# Designing a minibinder for an invasion associated locus B family protein

The target, an invasion associated locus B family protein: MISFLFALAFGAQTAPASAPAAAPAAPAPGVWTFRESTDPAQPKSSTATVRAADGSRLLLRCDTVNVPIVSVQFMPKPAVAAGDSRIVTLTLDEGLADMTSWLFPGKGAYNGETAEVFLIVEEIAKAKKVRIGFPEGETMVEREFAGPGGDAMFRKVYATCGMPYAMPSVTPAPKKQ

The starting design, a 78-residue minibinder with three helices: MSPEQKKKMKHEGEITEKFYKSISKTPKYLALAKEKNEAKEEDAATGTMKAAIKYARAQKKFRTYIQKEYKKFKAAYQ

Modelled complex:
Amino acid sequence: MISFLFALAFGAQTAPASAPAAAPAAPAPGVWTFRESTDPAQPKSSTATVRAADGSRLLLRCDTVNVPIVSVQFMPKPAVAAGDSRIVTLTLDEGLADMTSWLFPGKGAYNGETAEVFLIVEEIAKAKKVRIGFPEGETMVEREFAGPGGDAMFRKVYATCGMPYAMPSVTPAPKKQ
Amino acid sequence: MSPEQKKKMKHEGEITEKFYKSISKTPKYLALAKEKNEAKEEDAATGTMKAAIKYARAQKKFRTYIQKEYKKFKAAYQ
Repeated sequence: MISFLFALAFGAQTAPASAPAAAPAAPAPGVWTFRESTDPAQPKSSTATVRAADGSRLLLRCDTVNVPIVSVQFMPKPAVAAGDSRIVTLTLDEGLADMTSWLFPGKGAYNGETAEVFLIVEEIAKAKKVRIGFPEGETMVEREFAGPGGDAMFRKVYATCGMPYAMPSVTPAPKKQ
Repeated sequence: MSPEQKKKMKHEGEITEKFYKSISKTPKYLALAKEKNEAKEEDAATGTMKAAIKYARAQKKFRTYIQKEYKKFKAAYQ
């Protein structure tokens, strides 16, 4: 006659393991974050990223898929389709810092030119506000971001690529043929 | 972003757009942009340290020029 203590085993209800996997919170707008790849099966990469309130992003990225490349990318919301290069304006603390042509490979604007990127990055590191924009049709797509408060994260991005945090003119030419 | 901040950003964007349209037609801008683009192409084709230095200098010269001209343009715009 026993029993049923097994029925009492039902009384040990499943714990609420629950996991409602609430998605991890995105970083707050204006807060720069550094991330580095952790999957050893993938090429090394790292980013320093900031978001605007609408989810648009400005980032510095190291990729090592082929040769190491450090790039600056501007990813507005909504995303911009792939297309021809366009002039991108970069305004830092009320002064125009750069006005050069960037690539538009899809989603946003991309600059991977070593000398241009370092000049841009050095100026962004000093800025409290970063405003970046480009023409789309007859209007401007433009967003404003908080500055990073220094160059520490940018130096980490460059370190991922094994690239000196310096203008190419003062760097040995390590990988050019 | 507040309505006032959105208006300020739109106004600053209009100044920058008008500056770009104005300066991009001028002979000195075109000459500096050409010098920079030619140095960029030479650096890409040769890969020498001499070419890399020439390109870096041309890039800095171009940026210094547009930064200086923007300050003048913005001051006169207001």

The site spans target strands and a neighboring helix. Binder helices 1 and 3 cover the strands around Ile87, Leu96, Ala97 and Met99, and helix 3 also meets the target helix at Ala115 and Leu119. Acidic target residues, including Glu94, Asp98, Glu113 and Glu116, border these nonpolar patches. Every structure and every change in binding described here comes from computation, with none measured in an experiment.

Variant 1. The binder takes three substitutions: methionine 9 to glycine, isoleucine 66 to serine and glutamine 67 to phenylalanine. Predicted affinity is lower than for the start. Met9 on helix 1 originally rests against target Arg143, while on helix 3 Ile66 covers Asp98 and Met99 and Gln67 hydrogen bonds to the Ala97 backbone. The variant has no reliable bound model. Lost packing may contribute, but the effects cannot be separated.

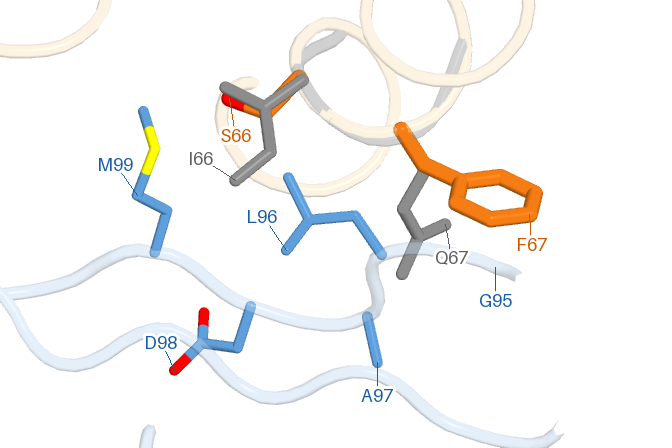
Isoleucine 66 to serine and glutamine 67 to phenylalanine, overlaid on the earlier pose, with old side chains gray, new ones orange and target residues Gly95 through Met99 blue. Dashes in these pictures mark polar contacts in a single prediction; the text counts only contacts that most of the models share.

Variant 2. Changing lysine 8 to arginine, on binder helix 1, is predicted to improve binding. The lysine forms a salt bridge with target Glu94, whereas the arginine pairs with Glu144, and both sit near the like-charged Lys129. Arginine's broad guanidinium group may suit this new pairing. Binder Met9 also gains packing against Glu142 and Glu144, although Tyr29 and Phe62 lose contacts. This becomes the current lead.

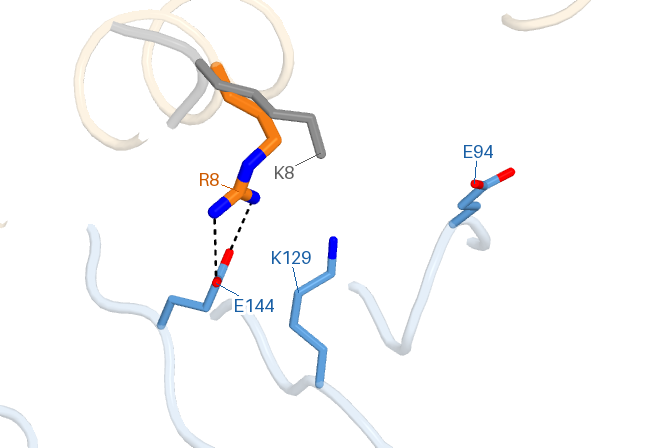
Lysine 8 to arginine, with target Glu94, Lys129 and Glu144.

Variant 3. Glutamate 12 to tryptophan, tyrosine 55 to arginine and tyrosine 70 to arginine are together strongly disfavored by the calculation. In the current lead, Glu12 pairs with target Arg131, Tyr55 lies against Ala115 and hydrogen bonds to Glu116, and Tyr70 covers Gly95 and Leu96. The variant cannot be placed with confidence, perhaps because it gives up a salt bridge and aromatic packing at once.

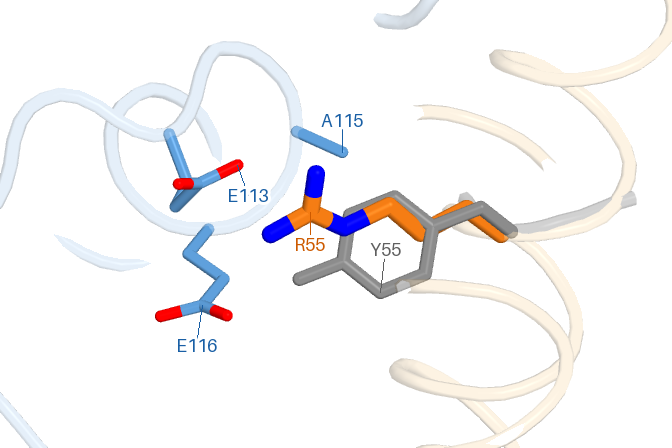
Tyrosine 55 to arginine, overlaid on the earlier pose beside target Glu113, Ala115 and Glu116.

Variant 4. With lysine 74 changed to asparagine, near the end of binder helix 3, predicted affinity is much lower. The lysine donates a hydrogen bond to the backbone of Glu94, in a target loop. Asparagine is probably too short to reach, and it has no positive charge to complement the glutamate. No dependable complex emerges to test that explanation.

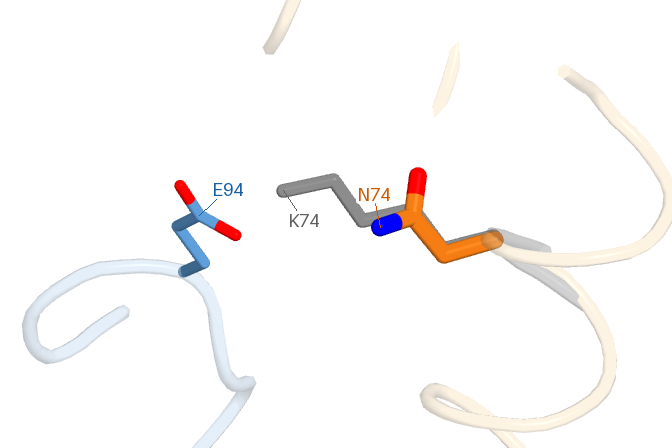
Lysine 74 to asparagine, overlaid on the earlier pose beside target Glu94.

Variant 5. Glutamine 67 to arginine, on helix 3, is predicted to impair binding severely. The glutamine sits against target Ala97 and hydrogen bonds to its backbone and to Glu123. Arginine might seem a natural partner for that acid, yet the binder's placement becomes uncertain. The longer side chain may not fit beside the strand.

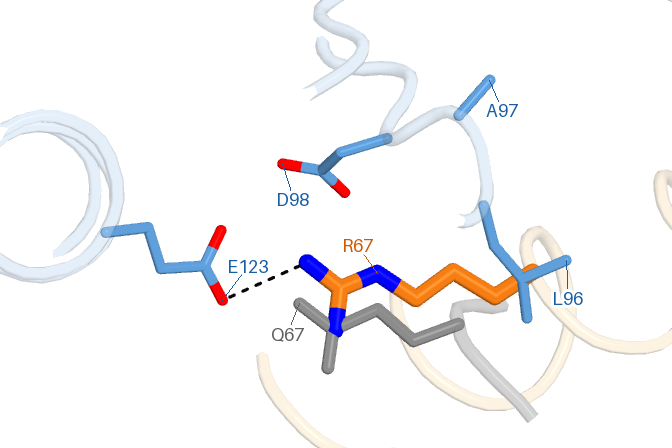
Glutamine 67 to arginine, with target Leu96, Ala97, Asp98 and Glu123.

Variant 6. Glutamine 59 to leucine, where binder helix 3 faces the target helix, is favored by the calculation. Leucine keeps the contacts with target Glu116 and Leu119 and adds Ala115. A hydrocarbon side chain plausibly suits this partly nonpolar surface better than an amide does. Despite some losses elsewhere, including packing against target Pro168, Leu59 joins Arg8 in the current lead.

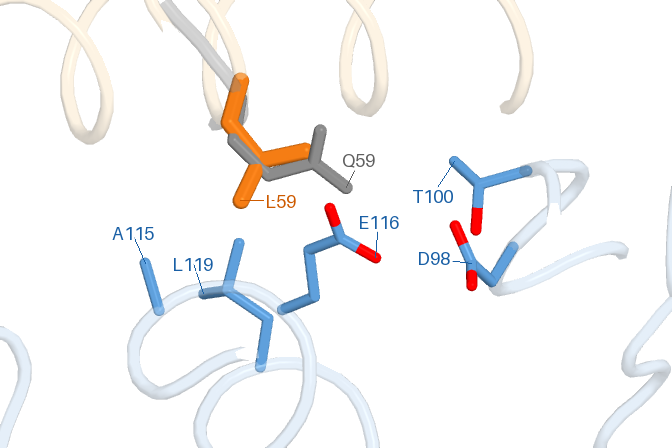
Glutamine 59 to leucine, with target Ala115, Glu116 and Leu119.

Variant 7. Changing arginine 8 to aspartate sharply lowers predicted affinity. The arginine's salt bridge to target Glu144 is no longer possible, and the calculation finds no convincing bound arrangement. An acid could in principle attract the nearby Lys129, but the result suggests that matching the target's negative charge matters more here.

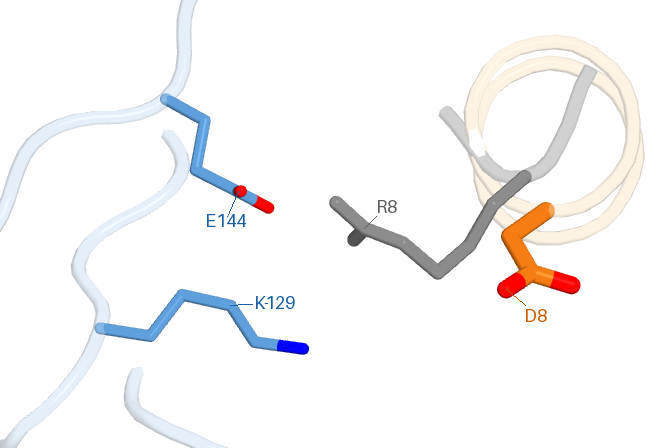
Arginine 8 to aspartate, overlaid on the earlier pose beside target Lys129 and Glu144.

Variant 8. Tyrosine 20 to leucine, on helix 1, leaves predicted affinity about the same. Either side chain packs against target Ile87 and Met99, and in the variant binder Ile23 also reaches Met99. This patch seems to need nonpolar bulk without requiring an aromatic ring. The current lead keeps Tyr20.

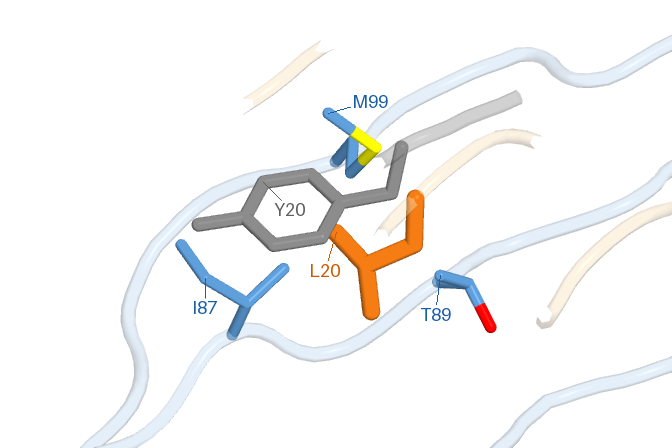
Tyrosine 20 to leucine, with target Ile87, Thr89 and Met99.

Variant 9. Tyrosine 55 to leucine, on helix 3, is predicted to impair binding greatly. Leucine still touches target Ala115, but the hydrogen bond to Glu116 disappears and the binder adopts a different pose. Unlike position 20, this position appears to use more than tyrosine's hydrophobicity: its reach and hydroxyl group may help orient the binder.

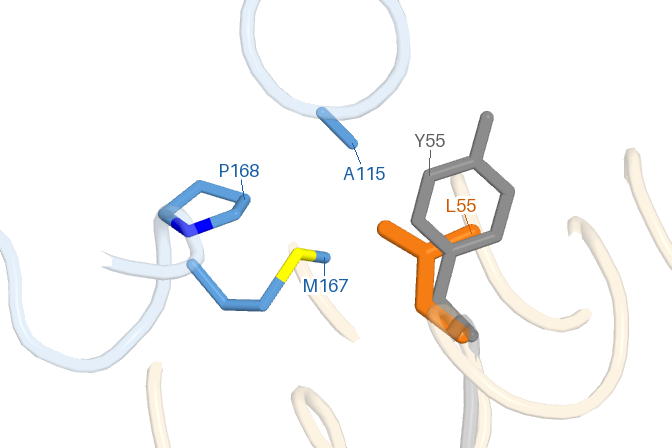
Tyrosine 55 to leucine, with the old binder overlaid on the new pose near target Ala115, Met167 and Pro168.

Variant 10. This variant combines threonine 16 to phenylalanine on helix 1 with lysine 36 to asparagine and lysine 40 to tyrosine on helix 2. Predicted affinity is far lower. Thr16 and Lys36 only graze the target beforehand, whereas Lys40 lies against target Glu113 and pairs with Glu116. Losing positive charge there is a plausible cost, though with no trustworthy complex and several substitutions, the cause stays open.

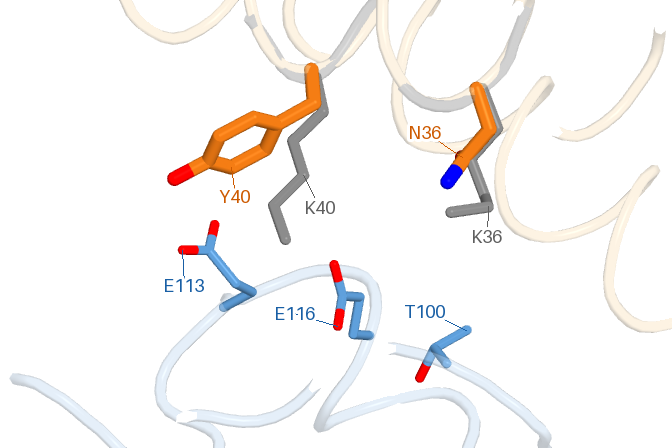
Lysine 40 to tyrosine and lysine 36 to asparagine, overlaid on the earlier pose beside target Thr100, Glu113 and Glu116.

Variant 11. Glutamine 67 to lysine is heavily disfavored by the calculation. Lysine gives up the contacts with target Ala97, packs against Asp98 and forms a salt bridge with Glu123. The binder shifts, and helix 1 gains contacts with target Thr139 and Met140 while Arg8 loses Glu144. The new salt bridge apparently cannot make up for disturbing the wider interface.

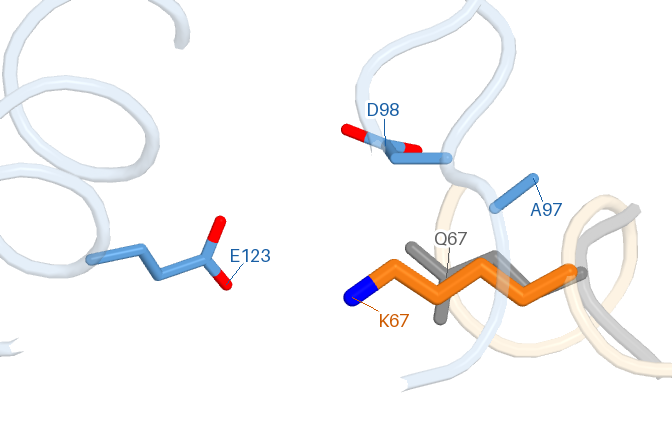
Glutamine 67 to lysine, with the old binder overlaid on the new pose near target Ala97, Asp98 and Glu123.

Variant 12. With glutamine 67 changed to valine, predicted affinity is essentially unchanged. Valine only brushes target Leu96 and makes no hydrogen bond to Ala97. That bond therefore seems dispensable, at least when the replacement is compact. Gln67 stays in the current lead.

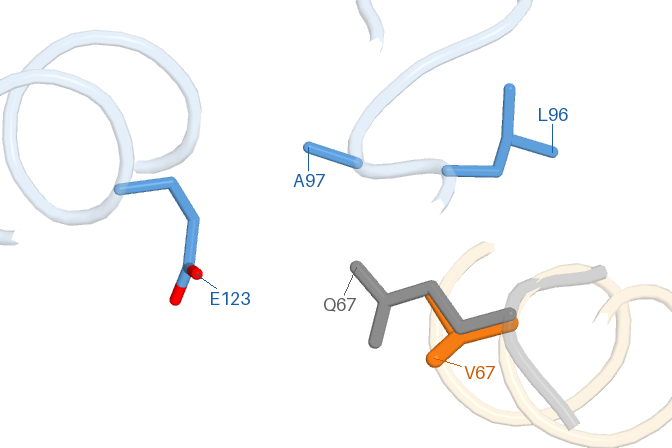
Glutamine 67 to valine, with target Leu96, Ala97 and Glu123.

Variant 13. Glutamine 67 to leucine gives a much lower predicted affinity, and no well-defined complex. Losing the hydrogen bond to target Ala97 cannot be the whole explanation, since valine loses it too. Leucine branches farther from the backbone and may crowd the strand where glutamine's flat amide fits.

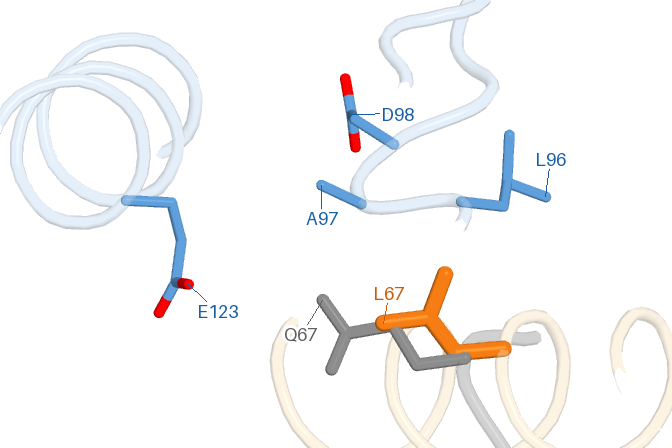
Glutamine 67 to leucine, with target Leu96, Ala97, Asp98 and Glu123.

Variant 14. Arginine 8 to tyrosine is predicted to impair binding substantially. The salt bridge with target Glu144 gives way to a glancing contact, and binder Met9 and Tyr29 lose packing against Glu144 and Met99, respectively. Taken with the aspartate result, this points to a preference for positive charge at position 8.

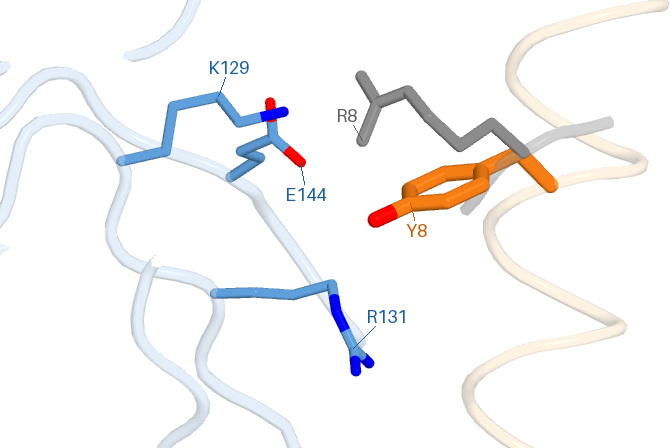
Arginine 8 to tyrosine, with target Lys129, Arg131 and Glu144.

Variant 15. Isoleucine 23 to tyrosine on helix 1 comes with alanine 52 to valine and isoleucine 53 to aspartate on helix 3. Predicted affinity is higher. Position 23 only skims target Met99 either way. Ala52 has no steady contact, but Val52 packs against Pro168 and Ser169 in a target loop, while Asp53 trades isoleucine's contact with Ser169 for packing and a hydrogen bond with Thr171. A closer fit to this loop may explain the gain, though no substitution is tested alone. All three enter the current lead.

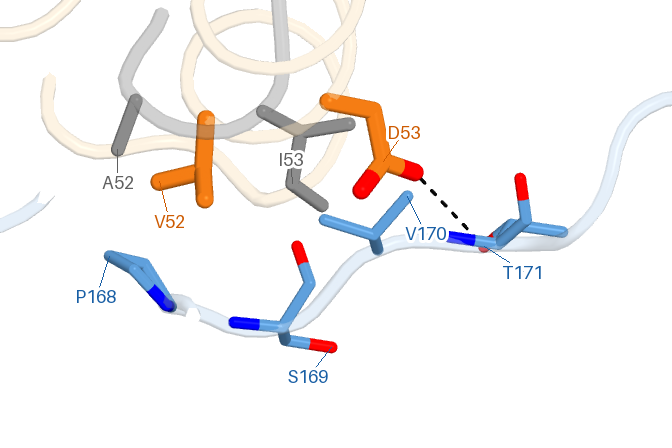
Isoleucine 53 to aspartate and alanine 52 to valine, with target Pro168 through Thr171.

Variant 16. Along helix 3, arginine 57 to methionine, arginine 63 to histidine and glutamine 67 to methionine are together strongly disfavored by the calculation. Position 57 loses contact with target Ala173, and Met67 scarcely meets Leu96 and Ala97. His63 preserves arginine's hydrogen bond to the Ala97 backbone and its packing against Leu119, but loses the salt bridges to Asp98 and Glu123. Histidine is shorter and mostly neutral, which could account for part of the drop.

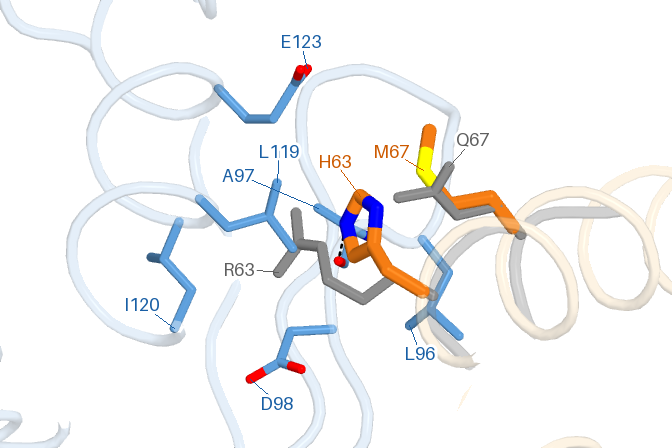
Arginine 63 to histidine and glutamine 67 to methionine, with target Ala97, Asp98, Leu119 and Glu123.

Variant 17. When glutamate 12 to asparagine, leucine 59 to phenylalanine and arginine 63 to glutamine are combined, predicted affinity is far lower. Asn12 makes a backbone hydrogen bond with target Arg131 in place of salt bridges to Lys129 and Arg131. Phe59 exchanges Ala115 for Ile120, and Gln63 keeps the Ala97 hydrogen bond but loses Asp98, Glu123 and Leu119. Binder Arg8 and Gln67 also lose their partners. The missing charge pairs are a likely cause, although the bulkier Phe59 may contribute.

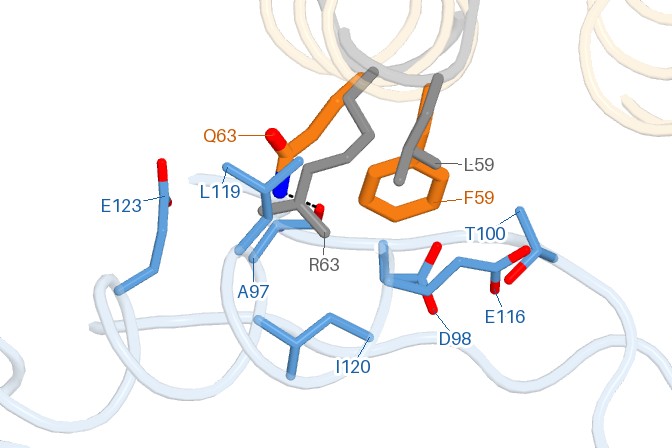
Leucine 59 to phenylalanine and arginine 63 to glutamine, with target Ala97, Asp98, Glu116, Leu119, Ile120 and Glu123.

The best design overall is variant 15, which carries Arg8, Tyr23, Val52, Asp53 and Leu59 and is predicted to bind far better than the start, with a confidently modelled interface.

Its sequence: MSPEQKKRMKHEGEITEKFYKSYSKTPKYLALAKEKNEAKEEDAATGTMKAVDKYARALKKFRTYIQKEYKKFKAAYQ

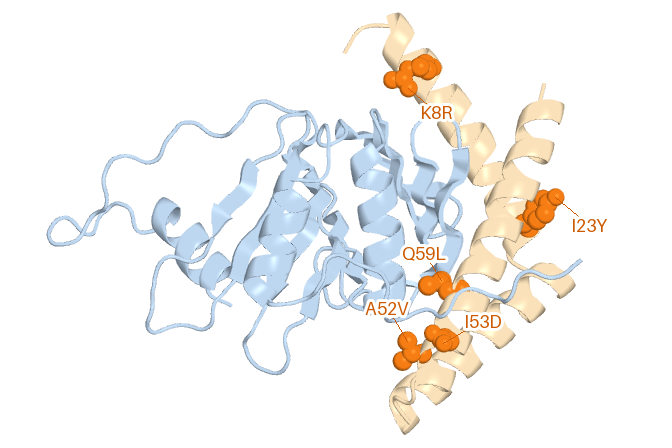
The whole final complex, with the target pale blue, the binder pale orange and side chains that differ from the start as orange spheres.

For this target, the predictions favor a nonpolar center surrounded by matched charges. Binder Phe19, Tyr20, Tyr29, Phe62, Ile66 and Tyr70 cover the strand surface around target Ile87, Leu96 and Met99, and leucine serves about as well at position 20. Against the target helix, they favor leucine at 59 and a tyrosine at 55 that can hydrogen bond to Glu116. A small hydrophobic residue at 52 and a hydrogen bond acceptor at 53 appear to suit the target loop from Pro168 to Thr171, though that evidence comes from a combined change.

Around this center, the predictions favor arginine at binder position 8 for target Glu144 and lysine at 74 for Glu94. Combined substitutions also suggest keeping binder Glu12 opposite Lys129 and Arg131, Lys40 beside Glu116, and Arg63 paired with Asp98 and Glu123. Position 67 does best with glutamine or compact valine. The calculations argue against arginine, lysine or leucine there, against leucine at 55, and against removing or reversing the charges that complement the target.